# Antibody mutations against yeast N-alpha-acetyltransferase 38

The target is N-alpha-acetyltransferase 38, a NatC auxiliary subunit from Saccharomycetaceae.

Target sequence: MDILKLSDFIGNTLIVSLTEDRILVGSLVAVDAQMNLLLDHVEERMGSSSRMMGLVSVPRRSVKTIMIDKPVLQELTANKVELMANIV

Starting antibody Fv, numbered sequentially along each chain: VH: EVQLVESGGGLVQPGGSLRLSCAASGFFSFPFTSHWVRQAPGKGLEWVASIHTSSGATSYADSVKGRFTISADTSKNTAYLQMNSLRAEDTAVYYCARSFVGIDLEGGVVDAIKYWGQGTLVTVSS VL: DIQMTQSPSSLSASVGDRVTITCRASQSIYSTLAWYQQKPGKAPKLLIYSASNLQSGVPSRFSGSRSGTDFTLTISSLQPEDFATYYCQQDLLLYTPYTFGQGTKVEIK

In silico complex, binder last:
Amino acid sequence: MDILKLSDFIGNTLIVSLTEDRILVGSLVAVDAQMNLLLDHVEERMGSSSRMMGLVSVPRRSVKTIMIDKPVLQELTANKVELMANIV
Amino acid sequence: EVQLVESGGGLVQPGGSLRLSCAASGFFSFPFTSHWVRQAPGKGLEWVASIHTSSGATSYADSVKGRFTISADTSKNTAYLQMNSLRAEDTAVYYCARSFVGIDLEGGVVDAIKYWGQGTLVTVSS
Amino acid sequence: DIQMTQSPSSLSASVGDRVTITCRASQSIYSTLAWYQQKPGKAPKLLIYSASNLQSGVPSRFSGSRSGTDFTLTISSLQPEDFATYYCQQDLLLYTPYTFGQGTKVEIK
């Protein structure tokens, strides 16, 4: 059994690398059936430059990689494991 | 091109000290975990130590606790392994490595060691 | 601490053979297991993550599976470039120490 899936990350900050070496940092709000991402509070980073973009829809095909900070993942994983142990 | 390069290996006597460095290039600026993994001649892989760059959290294998210290200087994009009180059983090729927590849109979560350096040999011998 | 017991320690096979390598965890680790390939004088290379997911650029003849605490790496049709040592590892999500299996050397028959 897999512990986490993409929808479990809703409400958490993701680091999305796009084509052309662009990075979006934002909170995951939603994921649709085609795995397109809706991010809010988005900061776009390119090299040393950045700009705020607010709410951004990211097509799946534009996504190069998706990263999350490890302590956030560890907390989500621990909470999920604890929940599964209590359901029996 | 993504690259990790170890340096600082060599011959040292038992009880001596050595400092390994791992210089990185070609990575985006993300939080990541830096690792040292060693392999004694003819033997398997042994994880040694890790440091997470955003929290500073460290962890060590029992075989090296109290003797080895992992650190990172994010401004120089470099990780270090300070090795003290070296023993013959510490003789190995030392790899530096990086893991990033990735989310695979089809395959779930990735937290495995994707990027490896070429290794540097440490020999602890009289 | 999690122990990873890998078997066999070595095997001999011919090109075209189906090869199976097993790794057993001493307690449940869910699907938090990775497989690596290492050739002599080279750094390890990630093959499989999360027990069954193929790393980008890895040929489709490699596959991974899980049954409880038993994990399997399968090479469906062995190629000359697949002669190497294979390691399992509990991946980095759950606990330290991060334990590798002892390795399985796949040799030409």
């Amino acid at each position: 059994m897999d512990i986490l899936k993409l929808s479990d990350f809703i409400g958490n900050t993701l680091i999305v690398s796009l084509t052309e070496d662009r990075i979006l940092v934002g909170s995951l709000v939603a994921v649709d059936a085609q795995m397109n991402l809706l991010l809010d509070h988005v900061e776009e980073r390119m090299g040393s430059s950045s700009r705020m973009m607010g709410l951004v829809s990211v097509p799946r095909r534009s996504v190069k990689t998706i990263m999350i900070d490890k302590p956030v993942l560890q907390e989500l994983t621990a909470n999920k494991v604890e929940l599964m142990a209590n359901i029996v | 091109e993504v690259q990790l390069v170890e340096s600082g290996g060599g011959l040292v006597q038992p009880g001596g000290s050595l400092r390994l460095s791992c210089a990185a290039s070609g990575f985006f600026s993300f939080p990541f975990t830096s690792h040292w993994v060693r392999q004694a001649p003819g033997k398997g892989l042994e994880w040694v130590a890790s440091i997470h760059t955003s929290s500073g959290a460290t962890s060590y294998a029992d075989s090296v606790k109290g003797r080895f210290t992992i650190s990172a200087d994010t401004s120089k994009n470099t990780a270090y392994l300070q090795m003290n009180s070296l023993r013959a059983e510490d003789t190995a090729v030392y790899y530096c490595a990086r893991s990033f927590v990735g989310i695979d849109l089809e395959g779930g979560v990735v937290d495995a060691i994707k990027y490896w350096g070429q290794g540097t040999l440490v020999t602890v011998s009289s | 601490d999690i122990q990873m017991t890998q078997s066999p320690s070595s095997l001999s096979a011919s090109v075209g053979d189906r090869v199976t390598i097993t790794c057993r965890a001493s307690q449940s680790i869910y699907s938090t297991l990775a497989w690596y390939q290492q050739k002599p004088g080279k750094a390890p290379k990630l093959l499989i993550y999360s027990a069954s997911n193929l790393q980008s650029g890895v040929p489709s003849r490699f596959s991974g599976s899980r049954s409880g605490t038993d994990f399997t790496l399968t090479i469906s049709s062995l190629q000359p470039e697949d002669f190497a040592t294979y390691y399992c590892q509990q991946d980095l999500l759950l606990y330290t120490p991060y334990t590798f299996g002892q390795g399985t050397k796949v040799e030409i028959k």

All structures and effects here are computed, and none has been confirmed by experiment.

## Variant 1

Heavy p.Ser54Ile and p.Glu106Asp are predicted to be deleterious. In the starting design, our first baseline, Ser54 in CDR-H2 hydrogen-bonds to target Asp69, and Glu106 in CDR-H3 forms a salt bridge with target Arg60. Isoleucine lacks the hydroxyl and aspartate has less reach, but the variant's pose is too uncertain to show which matters.

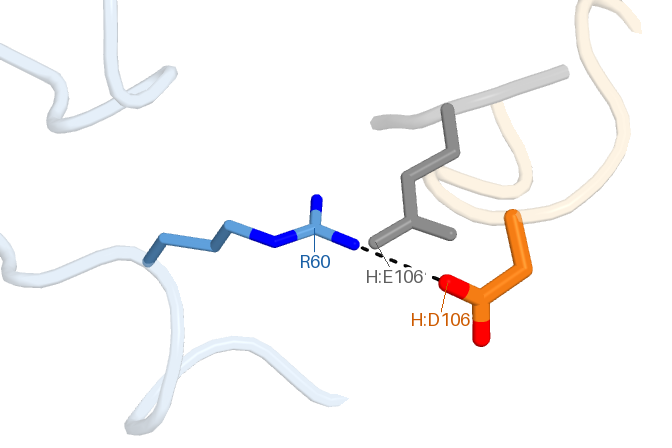
Heavy p.Glu106Asp beside target Arg60, with the old side chain gray, the new one orange and target residues blue. Only one of the repeated predictions is pictured each time, with dashes for its possible hydrogen bonds; the text goes by what most predictions agree on, which may be fewer bonds.

## Variant 2

With heavy p.Phe28Pro and light p.Leu94Pro, predicted binding is reduced. Heavy Phe28 in CDR-H1 rests on target Ile23, and light Leu94 in CDR-L3 on target Thr77. The prolines only graze the target, and packing elsewhere loosens, perhaps because proline both offers less surface and constrains the backbone.

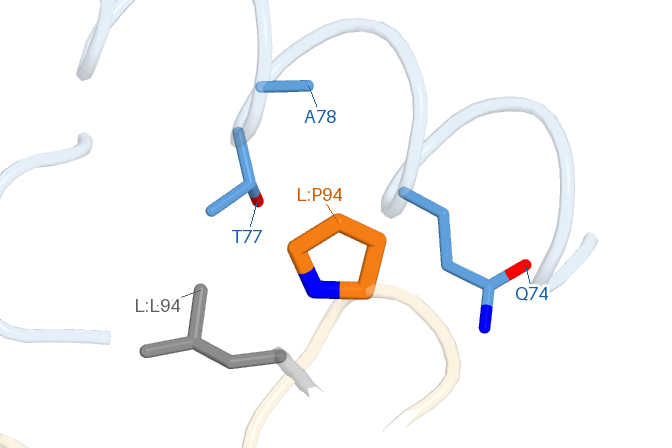
Light p.Leu94Pro with target Gln74, Thr77 and Ala78.

## Variant 3

Heavy p.Phe30Val with p.Val109Thr is favored by the calculation and becomes the baseline. In CDR-H1, Val30 keeps target Ile15 but gives up Met67. In CDR-H3, Thr109 keeps target Leu73 but gives up Phe9. These losses do not explain the gain, and neither mutation can be credited alone.

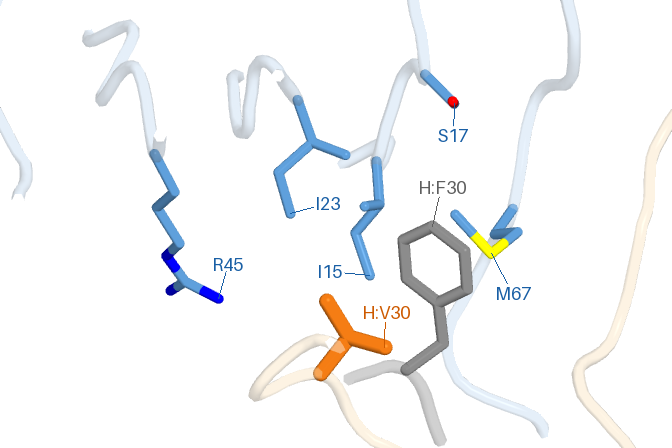
Heavy p.Phe30Val with target Ile15, Ile23, Arg45 and Met67.

## Variant 4

Combining heavy p.Thr109Lys with light p.Tyr30Phe is expected to give a weaker binder. Lys109 leaves target Leu73 and merely brushes Asp2; a long, charged side chain probably suits that nonpolar spot poorly. Light Phe30 in CDR-L1 retains target Ile3 but loses the tyrosine's contact with Val81.

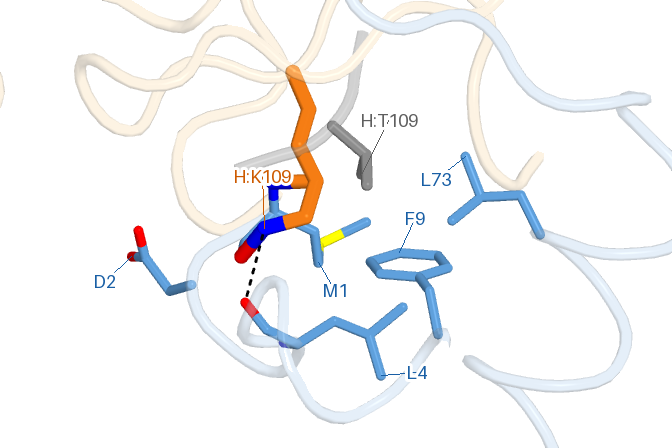
Heavy p.Thr109Lys with target Asp2, Phe9 and Leu73.

## Variant 5

The calculation disfavors heavy p.Val30Tyr with light p.Leu94Asp. Heavy Tyr30 sits on target Ile15 just as valine does. Light Asp94, however, abandons the leucine's packing on target Thr77 and Ala78. That looks the likelier cost, since a carboxylate is a poor partner for methyl groups.

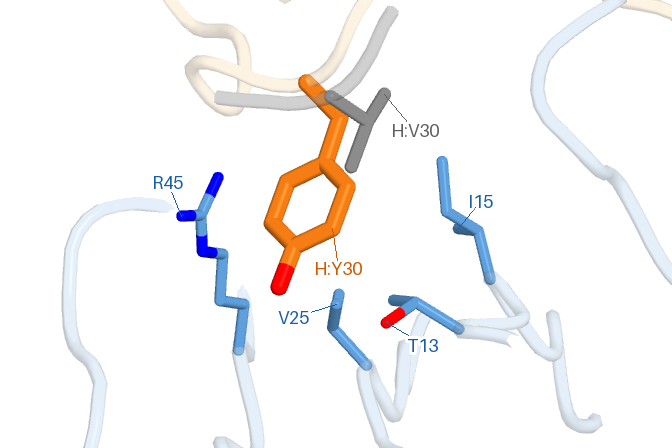
Heavy p.Val30Tyr near target Ile15 and Arg45, with the old binder laid onto the new pose.

## Variant 6

Heavy p.Ser29Phe and light p.Ser31Thr reduce predicted binding. Heavy position 29 in CDR-H1 keeps its backbone hydrogen bond to target Arg45, while light position 31 in CDR-L1 still only skims the target's N-terminus. Light Leu93 even gains a hydrogen bond to target Gln74, so the contacts leave the decline unexplained.

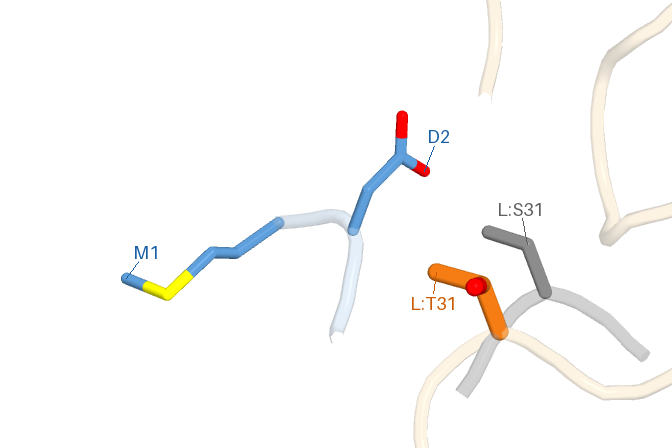
Light p.Ser31Thr with target Met1 and Asp2.

## Variant 7

Heavy p.Thr109Ile plus light p.Leu93Tyr is predicted to be neutral, and the baseline stays. Ile109 reaches beyond target Leu73 to Leu4 and Phe9. Light Tyr93 in CDR-L3 keeps target Leu73 and Thr77 and adds a backbone hydrogen bond to Gln74. Meanwhile heavy Ile103 loses target Ile68, which may offset these additions.

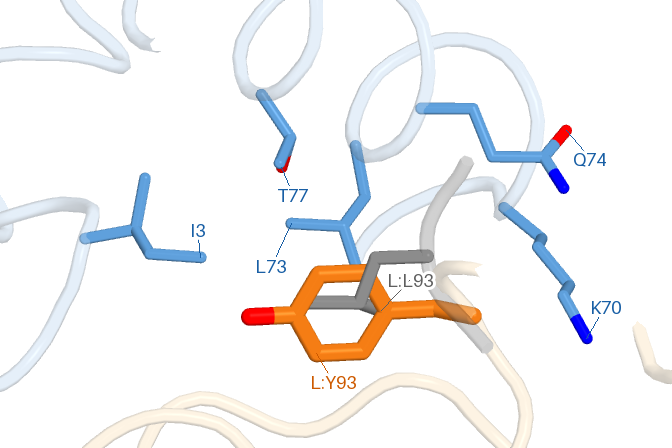
Light p.Leu93Tyr with target Leu73, Gln74 and Thr77.

## Variant 8

Heavy p.Phe28Leu and light p.Leu93Asn leave predicted binding essentially unchanged, and neither is kept. Leu28 gives up the ring's packing on target Glu20, Asp21 and Ile23. Light Asn93 holds target Leu73 and trades Thr77 for Gln74, including a backbone hydrogen bond. Either both positions are tolerant or their effects cancel.

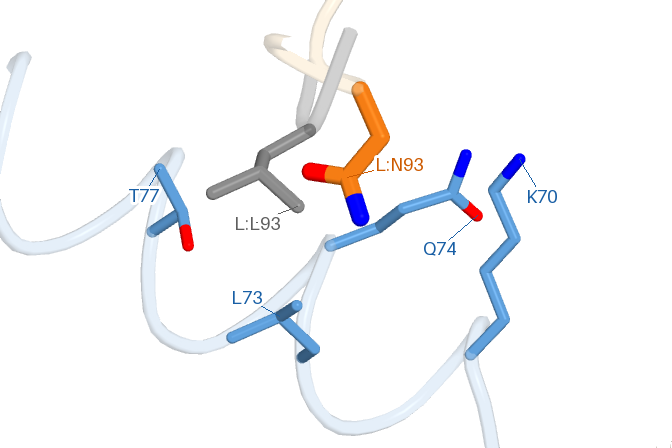
Light p.Leu93Asn with target Leu73, Gln74 and Thr77.

## Variant 9

Light p.Tyr30Phe with light p.Leu92Arg is expected to be a weaker binder. Phe30 preserves packing on target Ile3 and Val81, and Arg92 in CDR-L3, like leucine, scarcely meets target Lys70 and Gln74. The contacts offer no explanation, though positive charge near Lys70 could hurt. The missing hydroxyl, shared with variant 4, is another suspect.

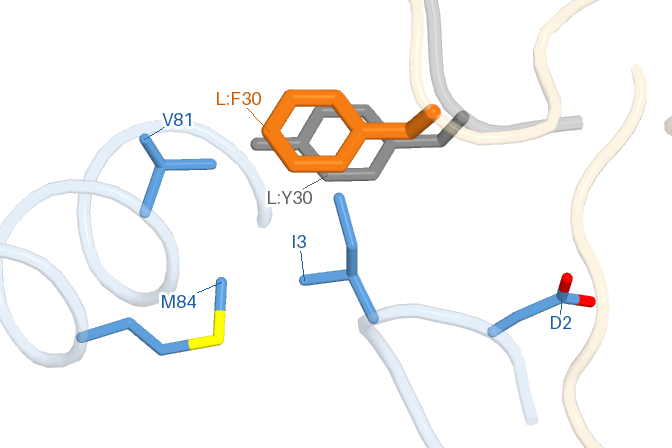
Light p.Tyr30Phe with target Asp2, Ile3, Val81 and Met84.

## Variant 10

Heavy p.Phe28Pro together with p.Thr109Ala is predicted to be deleterious. Ala109 still packs against target Leu73, whereas Pro28 loses target Glu20 and Asp21 and only grazes Ile23. Together with variant 2, this suggests that proline is the problem.

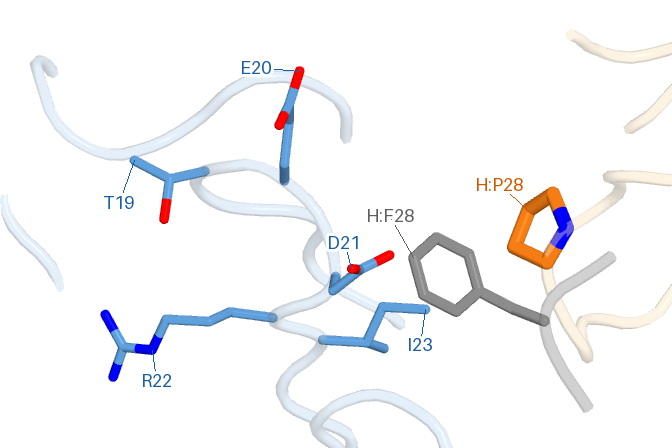
Heavy p.Phe28Pro with target Glu20, Asp21 and Ile23.

## Variant 11

With heavy p.Ile103Phe and light p.Tyr30Leu, predicted binding is sharply reduced. Ile103 in CDR-H3 nestles among target Phe9, Ile66 and Ile68. Phenylalanine keeps the backbone hydrogen bond to Ile66 but trades Ile68 for Lys5 and Leu6, possibly because it is too bulky. Light Leu30 also loses firm packing on target Ile3 and Val81, so either mutation could be responsible.

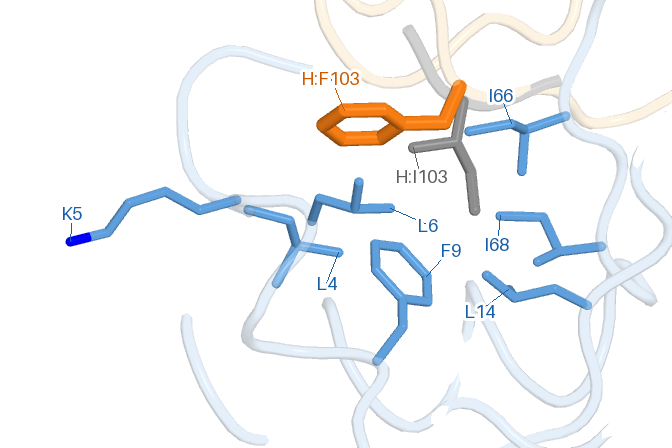
Heavy p.Ile103Phe with target Lys5, Leu6, Phe9, Ile66 and Ile68.

## Variant 12

Heavy p.Thr33Arg and p.Gly108Glu are strongly disfavored by the calculation. In the baseline, Thr33 in CDR-H1 lies just beside target Lys70, and Gly108 in CDR-H3 skims target Met1 and Leu4. No reliable pose emerges for the variant. Arginine might repel Lys70, and glutamate might crowd the loop or limit its flexibility.

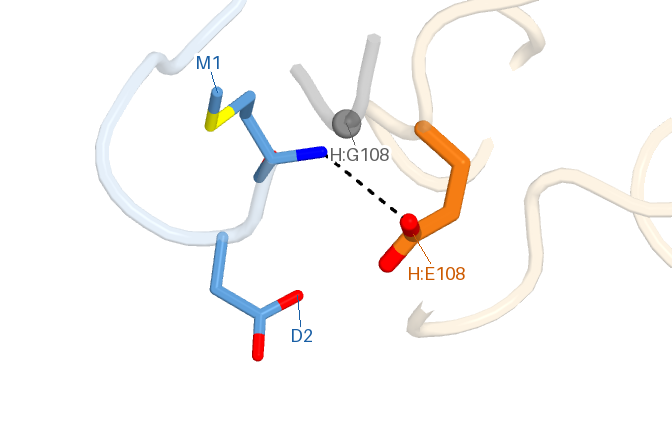
Heavy p.Gly108Glu with target Met1 and Asp2.

## Variant 13

Heavy p.Phe28Asn with p.Gly108Gln is expected to bind more weakly. Small, polar Asn28 cannot reproduce the ring's packing across target Glu20, Asp21 and Ile23, and Gln108 only brushes target Asp2. Since variant 8 loses the same packing without a net penalty, replacing the glycine may contribute.

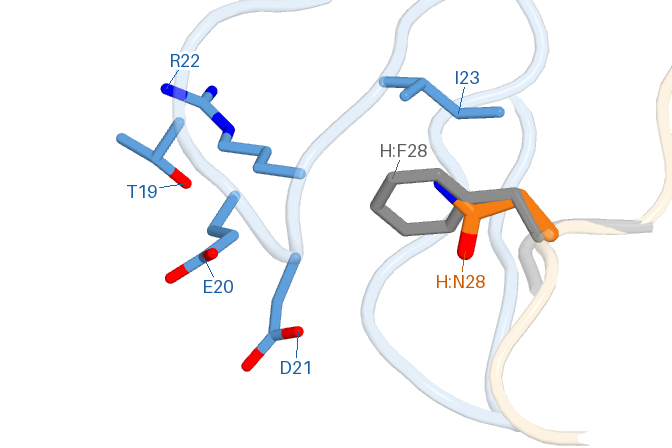
Heavy p.Phe28Asn with target Glu20, Asp21 and Ile23.

## Variant 14

Heavy p.Leu105Phe and p.Thr109Ala are predicted to be beneficial, and both enter the baseline. In CDR-H3, Leu105 packs only on target Arg60, while phenylalanine also covers Met35, Val63 and Ile66. Filling this largely hydrophobic patch plausibly drives the gain. Ala109 may help too, keeping target Leu73 and adding a backbone hydrogen bond with Met1.

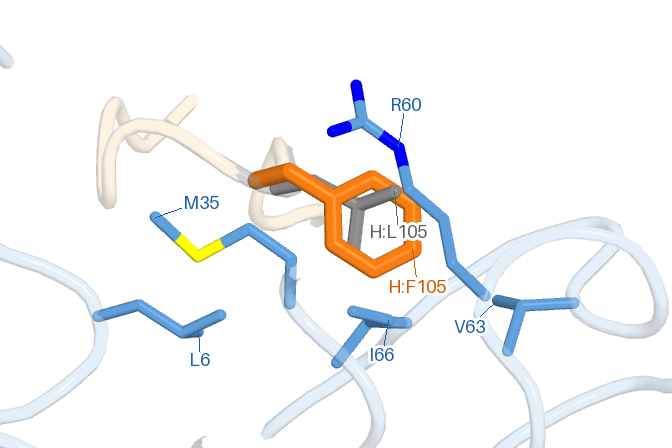
Heavy p.Leu105Phe with target Met35, Arg60, Val63 and Ile66.

## Variant 15

Heavy p.Gly102Leu with light p.Tyr95Phe improves predicted binding, and both are carried forward. Gly102 in CDR-H3 hardly meets target Ile66, whereas leucine lays a nonpolar side chain on Met67, the likelier source of the gain. Light position 95 in CDR-L3 has no lasting target contact either way. Elsewhere, light Tyr30 and Ser31 engage target Asp2, while heavy Ser54 loses its bond to target Asp69.

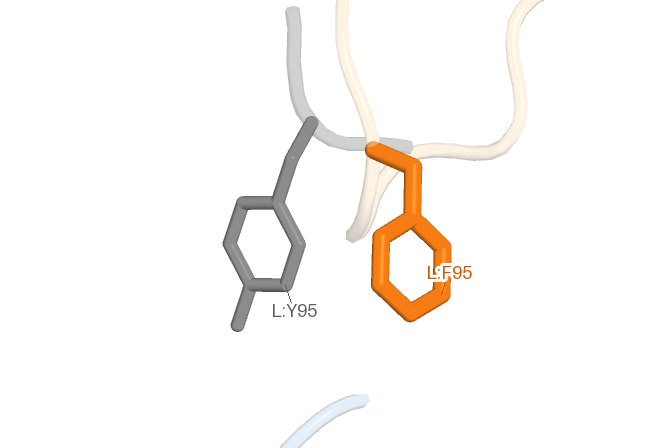
Light p.Tyr95Phe, with no target residue close enough to draw.

## Variant 16

Heavy p.Gly107Leu and p.Asp111Glu, both in CDR-H3, are disfavored by the calculation. Glu111 preserves the salt bridge with target Lys70. Gly107 skims target Leu4, Lys5, Leu6 and Phe9, and leucine finds no firm packing in its place. The pose shifts and light Ser31 loses its backbone bond to target Asp2, suggesting that the loop accommodates the added bulk poorly.

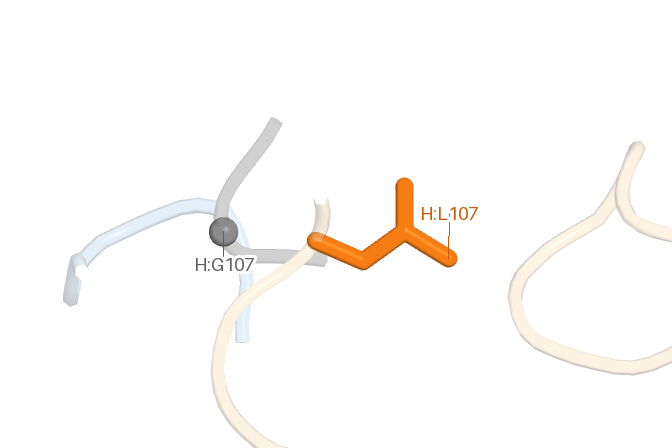
Heavy p.Gly107Leu, with the old binder laid onto the new pose and no target residue close enough to draw.

## What this target wants

Variant 15 is the best design, with a confidently modelled interface and much stronger predicted binding than the start. It carries heavy p.Phe30Val, p.Gly102Leu, p.Leu105Phe and p.Val109Ala, plus light p.Tyr95Phe.

Final sequence: VH: EVQLVESGGGLVQPGGSLRLSCAASGFFSVPFTSHWVRQAPGKGLEWVASIHTSSGATSYADSVKGRFTISADTSKNTAYLQMNSLRAEDTAVYYCARSFVLIDFEGGAVDAIKYWGQGTLVTVSS VL: DIQMTQSPSSLSASVGDRVTITCRASQSIYSTLAWYQQKPGKAPKLLIYSASNLQSGVPSRFSGSRSGTDFTLTISSLQPEDFATYYCQQDLLLFTPYTFGQGTKVEIK

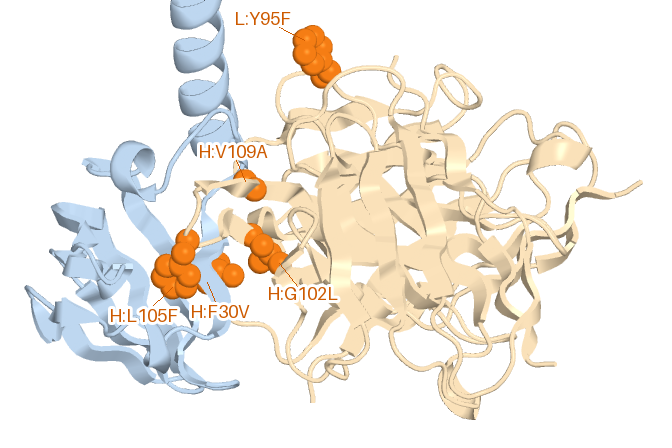
The final complex, with the target pale blue, the binder pale orange and side chains that differ from the start as orange spheres.

The predictions favor a hydrophobic CDR-H3 whose Val101 and Ile103 pair backbone to backbone with target Ile68 and Ile66. Heavy Phe100 and Leu102 cover target Met67, branched Ile103 meets target Phe9, and aromatic Phe105 fills the patch around target Met35 and Val63. Heavy position 109 accepts small or aliphatic, uncharged residues against target Leu73.

Around this core, the favored design pairs target Lys70 with acidic heavy Asp111 and light Asp91, and target Asp69 with a hydrogen bond from heavy His52. Heavy Phe28 and Val30 rest on target Ile23 and Ile15, light Tyr30 on target Ile3, and light Leu94 on target Thr77 and Ala78. Light Ser31 and framework Arg66 supply polar partners for target Asp2.

Mutations were always tested in pairs, so the cautions are inferences. The predictions argue against proline at heavy 28, an aromatic ring at heavy 103, larger residues in place of heavy Gly107 or Gly108, and positive charge near target Lys70. They also disfavor charge at heavy 109 or light 94, and replacing light Tyr30.